Interviewer: The target is the anti-sigma F factor antagonist from Halobacteroidaceae.

Its sequence is: MELEIERVGVNLIVRIDGSLDLHTVDTLRKRIDEKLTGEVGIQNMILNLKNVDFIDSSGLGFIIGRYKQINNHGGKLKIINVNNSIKQVFELSGILKIVDVFTDEQEALQAV

The starting minibinder is: SPVVNFDFGASGLTEEERVDMGFNLALHAFNALEEYRKLKGRGLDTSKVEAEMREQYEQLLSLERHVKNEDVKEIARNNREIYRKILQ

The two are predicted to dock like this:
Amino acid sequence: MELEIERVGVNLIVRIDGSLDLHTVDTLRKRIDEKLTGEVGIQNMILNLKNVDFIDSSGLGFIIGRYKQINNHGGKLKIINVNNSIKQVFELSGILKIVDVFTDEQEALQAV
Amino acid sequence: SPVVNFDFGASGLTEEERVDMGFNLALHAFNALEEYRKLKGRGLDTSKVEAEMREQYEQLLSLERHVKNEDVKEIARNNREIYRKILQ
């Protein structure tokens, strides 16, 4: 599991390579929290799931946690590069009702 | 332990508590749905997980009725509709 975090304006881009599961979510949460604490003016978070092909309920809980975290700042959680298997998980869980899904980073960065 | 069979209309329950419990219910509903699909795809008996899903269906109805947060209400509605199609 690898993680890249990049700031673009008021957006924090989180690029995840690996699974979103019980074994990975605590490390991901901790590193994102550290970055958010150190940054002034972050409003939105963009989760790039291009290299994520598995999510379990712990992974869904991680996404819900990020949604709550960003909503507390009045911002939006956006998700990009969702493959078909992950999209099915999102549909079955109902998570598509609380996150905005975009095709790529440029589209997500330009959406308000 | 997960919060199952919780009454979302209970006196003294705050909206924040209702939302948190609602997200927990959604995660448990997802787990039950995954188990159902796994058993169904293997041609195995689904009656036990269906009984669990019937209990969660009533909890999802209660959540949808009482939660004010529209996002959580829509999650409850989504999960309830999926369950309705399966449990008919």
């Amino acid at each position: 599991m690898e993680l890249e975090i990049e700031r673009v304006g008021v957006n924090l881009i989180v690029r995840i390579d690996g699974s979103l599961d019980l074994h990975t979510v605590d490390t991901l949460r901790k590193r994102i929290d550290e970055k958010l604490t150190g940054e002034v003016g972050i409003q939105n978070m963009i989760l790039n799931l291009k290299n994520v092909d598995f999510i379990d309920s712990s992974g869904l809980g991680f996404i819900i946690g990020r949604y709550k975290q960003i909503n507390n700042h009045g911002g939006k959680l956006k998700i990009i590069n969702v493959n078909n298997s992950i999209k099915q998980v999102f549909e079955l869980s109902g998570i598509l009702k609380i996150v905005d899904v975009f095709t790529d980073e440029q589209e997500a960065l330009q959406a308000v | 332990s997960p919060v199952v069979n919780f009454d979302f209309g209970a006196s003294g329950l705050t909206e924040e508590e209702r939302v948190d419990m609602g997200f927990n219910l959604a995660l448990h509903a997802f787990n039950a749905l995954e188990e159902y699909r796994k058993l169904k795809g293997r041609g195995l008996d689904t009656s036990k997980v269906e009984a669990e899903m019937r209990e969660q269906y009533e909890q999802l109805l209660s959540l949808e009725r009482h939660v004010k947060n529209e996002d959580v209400k829509e999650i409850a509605r989504n999960n309830r509709e999926i369950y309705r199609k399966i449990l008919q």

All structures and binding outcomes here are computed, not measured.

How does the first binder mutant, L27Q/D71V, fare?

Designer: It shows a large predicted loss. In the parent sequence, L27 rests against the target's L60, G61 and I64, while D71 hydrogen-bonds to target Y67 and touches I98. The mutant has no reliable bound structure. Putting a polar amide on a greasy patch could hurt, as could removing the hydrogen bond, but their effects cannot be separated.

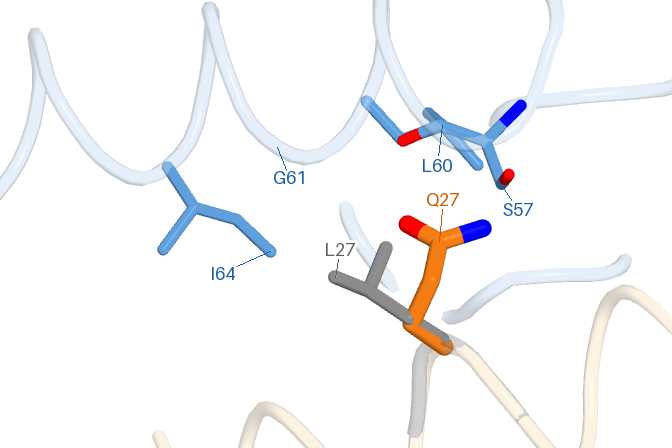
L27Q is overlaid on the parent's pose, with the old side chain gray, the new one orange, and target S57, L60, G61 and I64 blue. Only one of the repeated predictions is pictured each time, with dashes for its possible hydrogen bonds; some don't hold up in repeat predictions, and the text doesn't count them.

Interviewer: What about L33I/N79Y?

Designer: Predicted affinity decreases. Isoleucine keeps the contact with target L92, and tyrosine leans on target S93, which asparagine only grazed. Elsewhere, binder F30 reaches target S57 and binder E74 forms a salt bridge with target K97, but binder N78 loses its hold on target E91 and G94. That trade may be unfavorable.

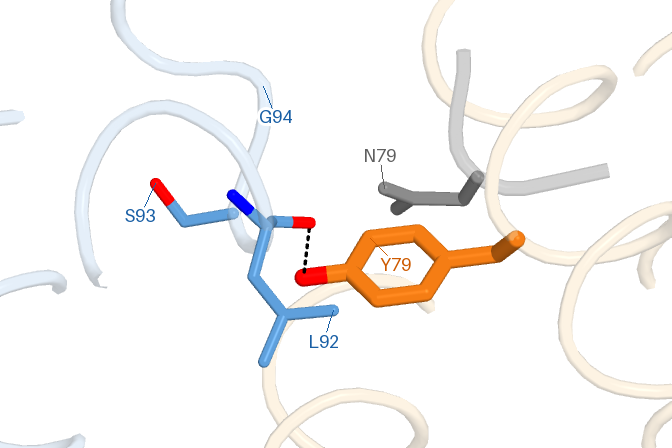
N79Y is shown beside target L92, S93 and G94.

Interviewer: And D20Q/F23S?

Designer: It underperforms badly in silico and cannot be placed on the target with confidence. Binder D20 normally pairs with target K68, and F23 lies among the target's I64, Y67, K68 and I98. Glutamine lacks the charge and serine lacks the broad nonpolar ring, so either could be responsible.

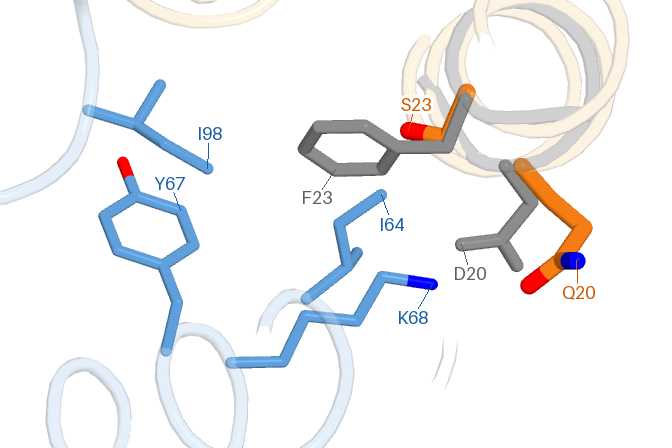
F23S and D20Q are overlaid on the parent's pose near target I64, Y67, K68 and I98.

Interviewer: What does D71N do alone?

Designer: Predicted affinity is far lower, and no dependable complex emerges. Asparagine is nearly the shape of aspartate but neutral. This suggests that the charged carboxylate matters, perhaps as a stronger acceptor for the hydroxyl of target Y67.

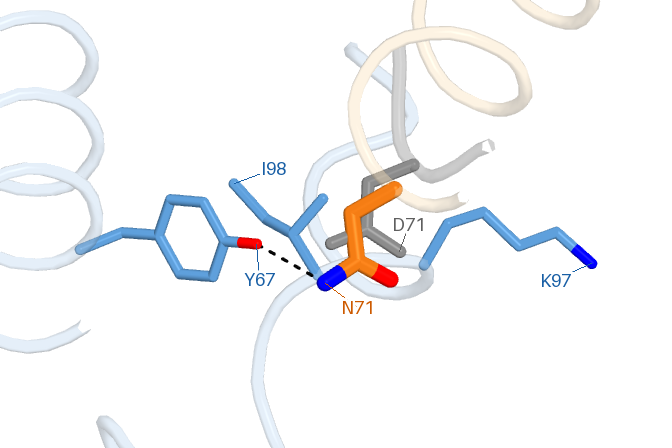
D71N appears with target Y67, K97 and I98.

Interviewer: How about R37F/I75S?

Designer: The predicted loss is large, leaving the binding mode uncertain. In the parent sequence, R37 lies against target L92, and I75 against target K97 and I98. Small, polar serine could leave that surface uncovered, and a rigid ring might fit poorly at 37, though neither mutation is isolated.

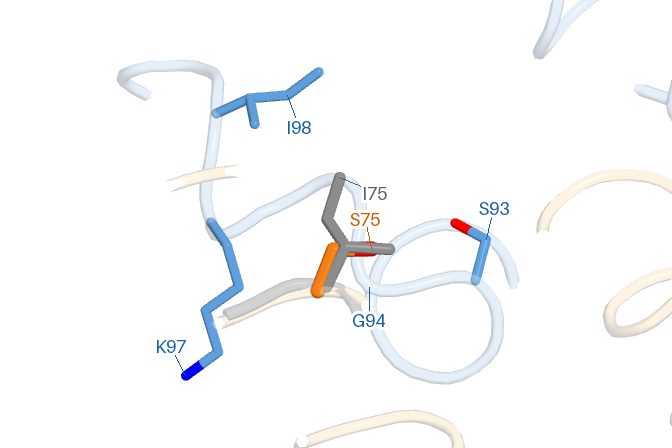
I75S is superimposed on the parent's pose beside target S93, G94, K97 and I98.

Interviewer: What happens with D71M/N79Y?

Designer: Predicted affinity decreases sharply, with no trustworthy placement. The tyrosine near target S93 may contribute, but methionine cannot reproduce aspartate's hydrogen bond to target Y67. Mutants with valine, asparagine or methionine at 71 all fare poorly, consistent with a need for the carboxylate.

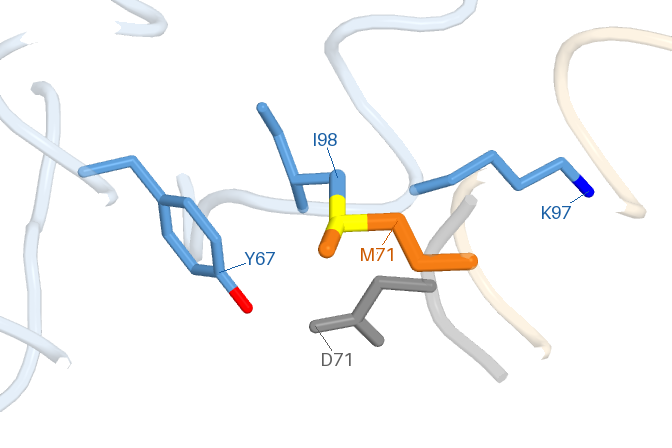
D71M is drawn with target Y67, K97 and I98.

Interviewer: And N78R?

Designer: It greatly underperforms in silico. Binder N78 hydrogen-bonds to the backbone of target E91 and sits against G94, where a target helix gives way to a loop. The mutant's pose is unresolved, but long, positive arginine plausibly suits neither this close approach nor the nearby target K97.

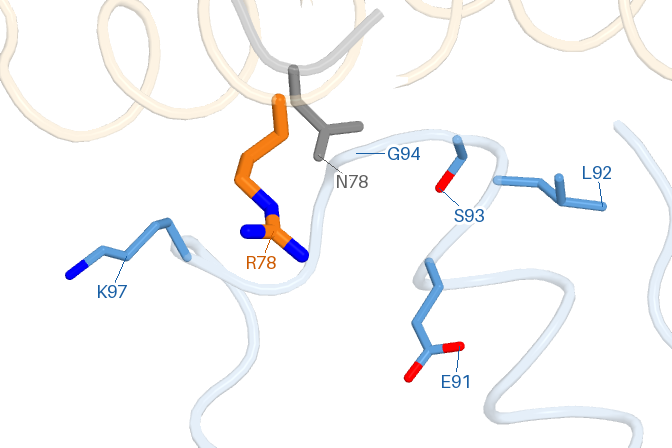
N78R is shown with target E91, L92, S93, G94 and K97.

Interviewer: What comes of A26F?

Designer: A predicted loss. Neither residue at this site in the binder's first helix touches the target steadily. Yet binder N78 lets go of target E91 and G94, while F30 gains target S57 and E74 pairs with target K97. The added bulk may shift how the binder's helices sit.

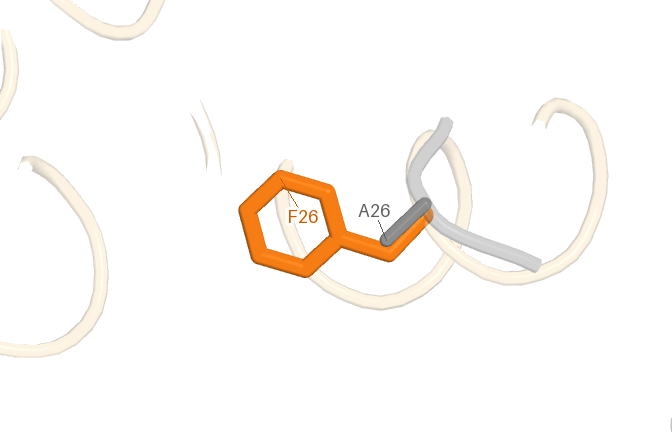
A26F is shown with no target residue near enough to draw.

Interviewer: What about E74A?

Designer: Predicted affinity increases, and this becomes the parent sequence. Alanine, in the third helix, touches target K97 as glutamate did, so the contacts offer little explanation. Its small size and preference for helices may help.

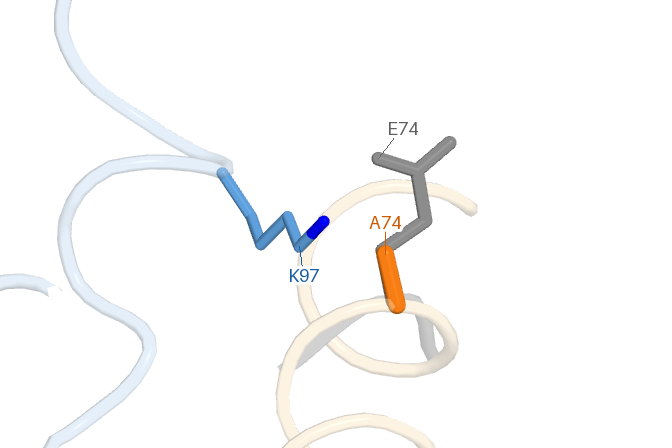
E74A appears beside target K97.

Interviewer: How does E34N do on that background?

Designer: Predicted affinity is much lower. Both side chains only brush target L92, but the surroundings change. Binder F30 leaves target L92 and meets D56, binder N31 loses a hydrogen bond to target S57, and binder I75 parts from target K97. Asparagine may unsettle this stretch of the first helix.

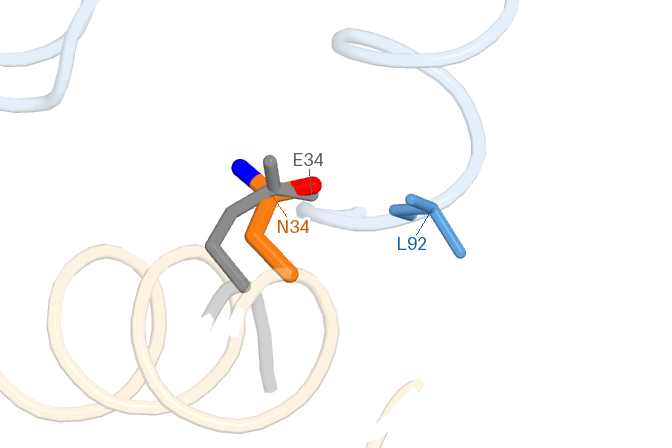
E34N is drawn near target L92.

Interviewer: And F30M/I75Y?

Designer: That brings a large predicted loss and no convincing complex. The parent's F30 spreads across target S57, L60, V89, L92 and S93. Flexible methionine may fill that space less well, while tyrosine at 75 may crowd target K97 and I98.

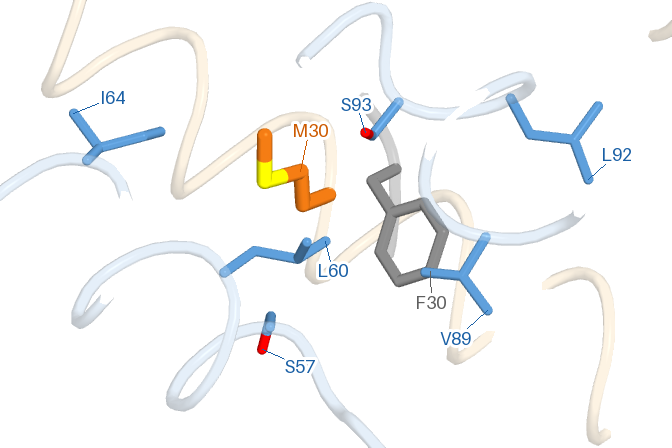
F30M is shown among target S57, L60, I64, V89, L92 and S93.

Interviewer: What does S11G/N78H give?

Designer: It underperforms in silico. Histidine keeps the hydrogen bond to target E91's backbone and the contact with G94, adds a bond to L92's backbone, and loses touch with K97. Binder position 11 is in a loop without steady target contact, where glycine might add unwanted flexibility. The contacts don't settle which mutation is costly.

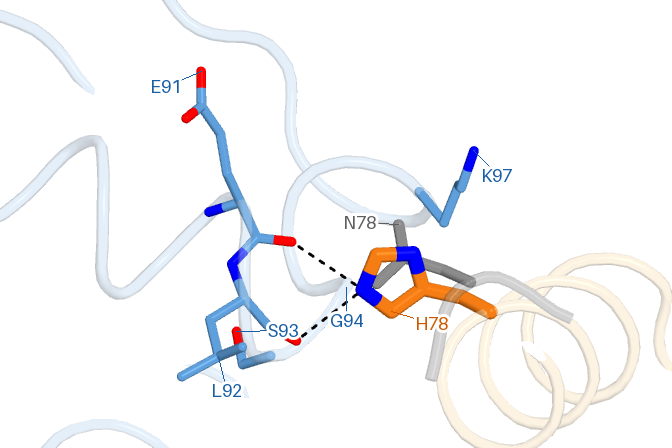
N78H appears with target E91, L92, S93, G94 and K97.

Interviewer: How about E34V?

Designer: It outperforms the parent sequence in silico and is carried forward. Valine has no steady target contact, whereas glutamate skimmed target L92. Binder D71 settles against target Y67, and binder I75 leaves target K97. Asparagine also removes the charge, so neutrality alone cannot be the reason. A nonpolar side chain may suit this edge of the interface.

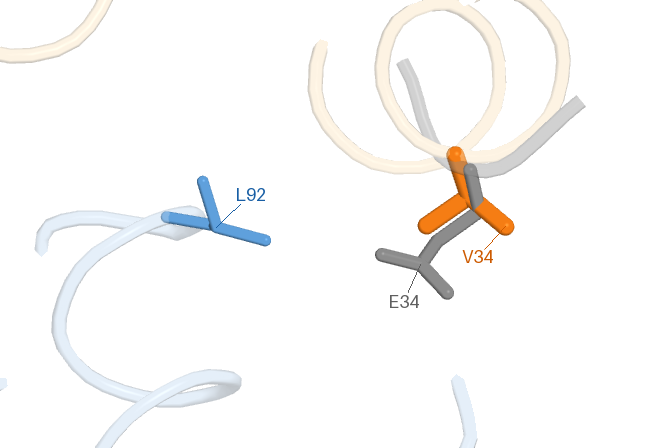
E34V is shown near target L92.

Interviewer: And N69L?

Designer: Predicted affinity is essentially unchanged, so the parent sequence stays. This binder loop position loses a glancing contact with target Y67, which apparently contributes little.

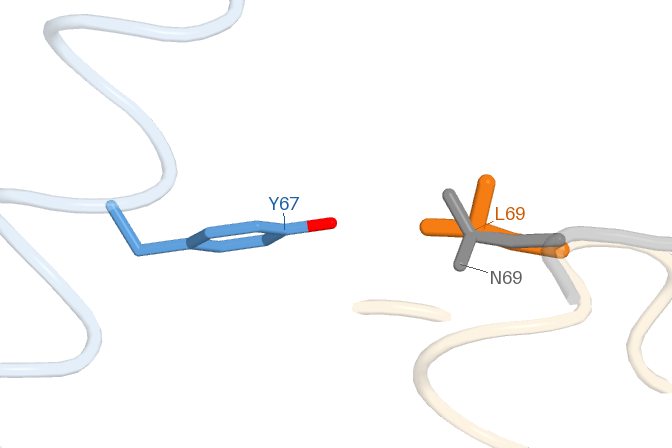
N69L is drawn with target Y67.

Interviewer: What happens with N31D/N78H?

Designer: There is a predicted gain, and both mutations join the parent sequence. Aspartate keeps the hydrogen bond to target S57, possibly as a better acceptor. Histidine stays against target G94 and bonds to the backbone at E91, L92 and G94, where asparagine bonded only to E91. Target K97 trades binder residue 78 for I75, and binder D71 sits less snugly against target Y67. Since N78H underperforms alongside S11G, histidine cannot take the credit alone.

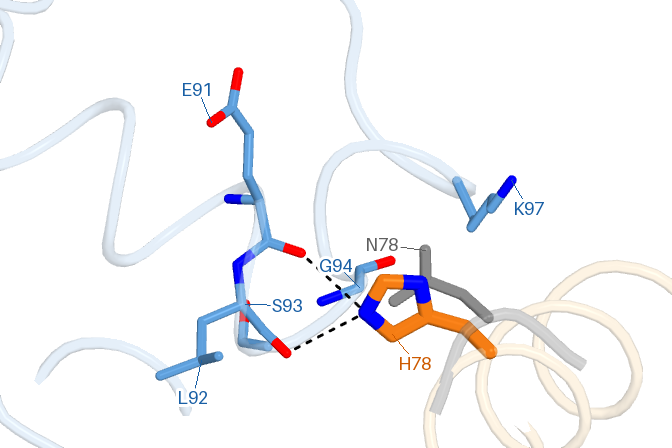
N78H is shown beside target E91, L92, S93, G94 and K97.

Interviewer: What about F30M/R37V?

Designer: Predicted affinity decreases steeply. Methionine retains target L60, L92 and S93 but misses S57 and V89, and valine falls short of target L92. Binder I82 picks up L92, but F23 loses target Y67 and I75 loses target K97. Both mutations seem to thin the coverage of a largely nonpolar surface.

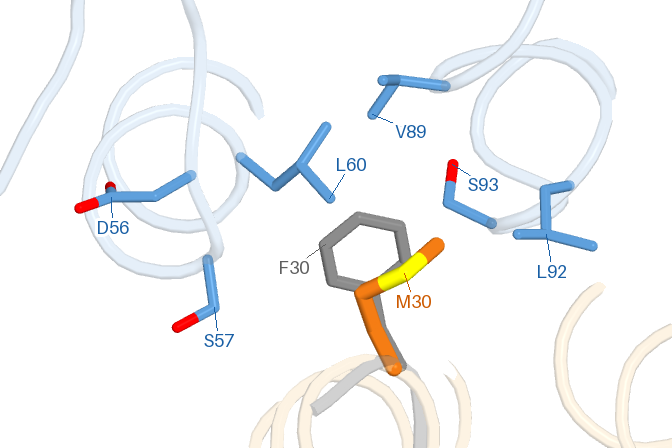
F30M appears among target D56, S57, L60, V89, L92 and S93.

Interviewer: And L33A/N79Y?

Designer: It performs about the same in silico and is not kept. Alanine still touches target L92, and tyrosine lies against target S93 and hydrogen-bonds to its backbone. Binder D71 gains packing with target Y67 as I75 loses target K97. An added hydrogen bond need not improve the whole design.

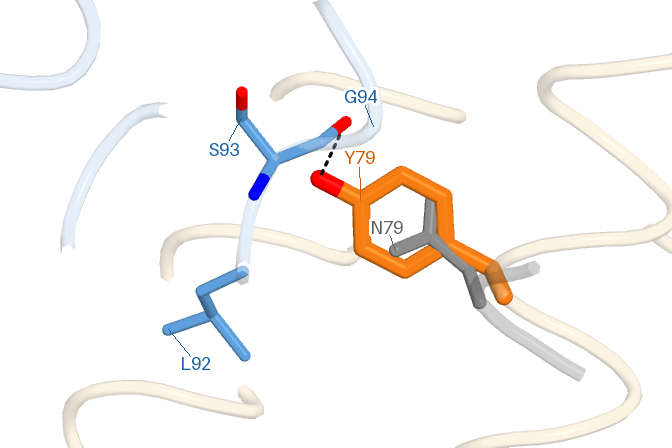
N79Y is drawn with target L92, S93 and G94.

Interviewer: How does D20E/L33V fare?

Designer: Predicted affinity is lower. Glutamate preserves the salt bridge to target K68, and valine still meets target L92. However, binder F23 loses target I98, even as F30 and I82 gain target D56 and L92, respectively. The longer acid might displace F23, or branched valine might sit awkwardly in the helix.

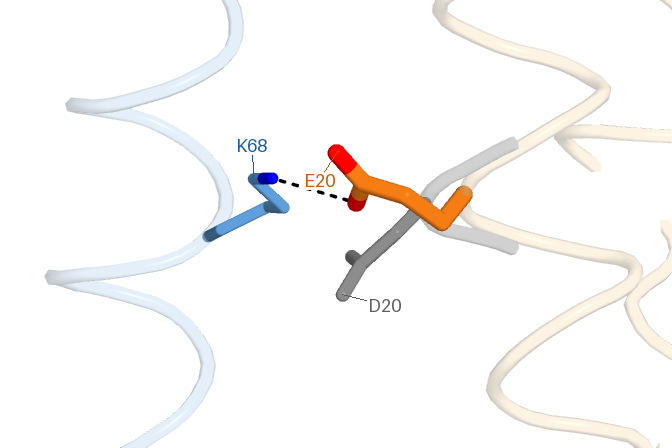
D20E is shown with target K68.

Interviewer: What does R37L/Q56Y do?

Designer: Predicted affinity is higher, and both mutations are kept. Leucine maintains arginine's contact with target L92 and is plausibly a better match for that nonpolar side chain. Binder position 56, in the second helix, has no steady target contact before or after, though tyrosine could help indirectly. Binder D71 also draws against target Y67, while I75 releases target K97.

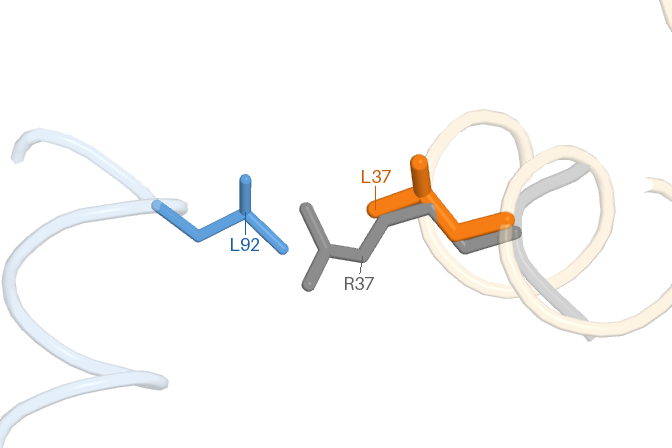
R37L appears beside target L92.

Interviewer: Which design is best overall?

Designer: This last one, carrying N31D/E34V/R37L/Q56Y/E74A/N78H. It shows a large predicted gain over the start, and its interface is modelled with confidence.

Its sequence is: SPVVNFDFGASGLTEEERVDMGFNLALHAFDALVEYLKLKGRGLDTSKVEAEMREYYEQLLSLERHVKNEDVKAIARHNREIYRKILQ

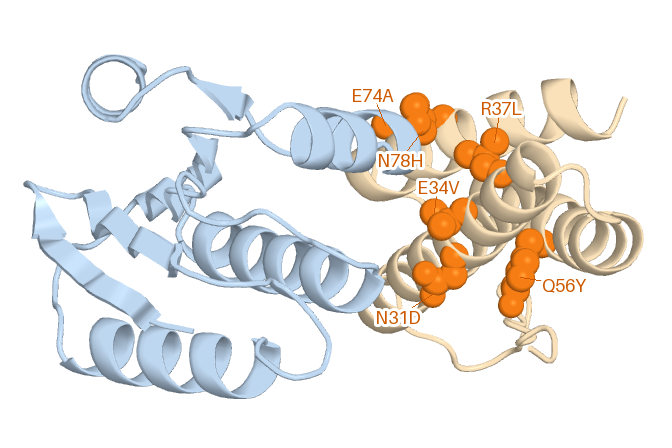
The whole final complex has the target in pale blue and the binder in pale orange, with side chains that differ from the start as orange spheres.

Interviewer: So what does this target want from a binder?

Designer: The predictions favor a nonpolar stripe along the binder's first helix. That means aromatic F23 against target I64, K68 and I98, aliphatic L27 against target L60, G61 and I64, and aromatic F30 against target L60, V89, L92 and S93. Binder L33 and L37 cover target L92, and I75 in the third helix covers target I98.

Around that core, they favor compact polar groups: aspartates at binder positions 20, 31 and 71 for target K68, S57 and Y67, respectively, and histidine at 78, in the company of D31, for the target backbone at E91, L92 and G94. Alanine at 74 and valine at 34 each bring a predicted gain on their own.

Single mutations argue against asparagine at binder positions 34 or 71, arginine at 78 and phenylalanine at 26. Paired mutations argue, less directly, against polar side chains at 23, 27 or 75, and against giving up the ring at 30.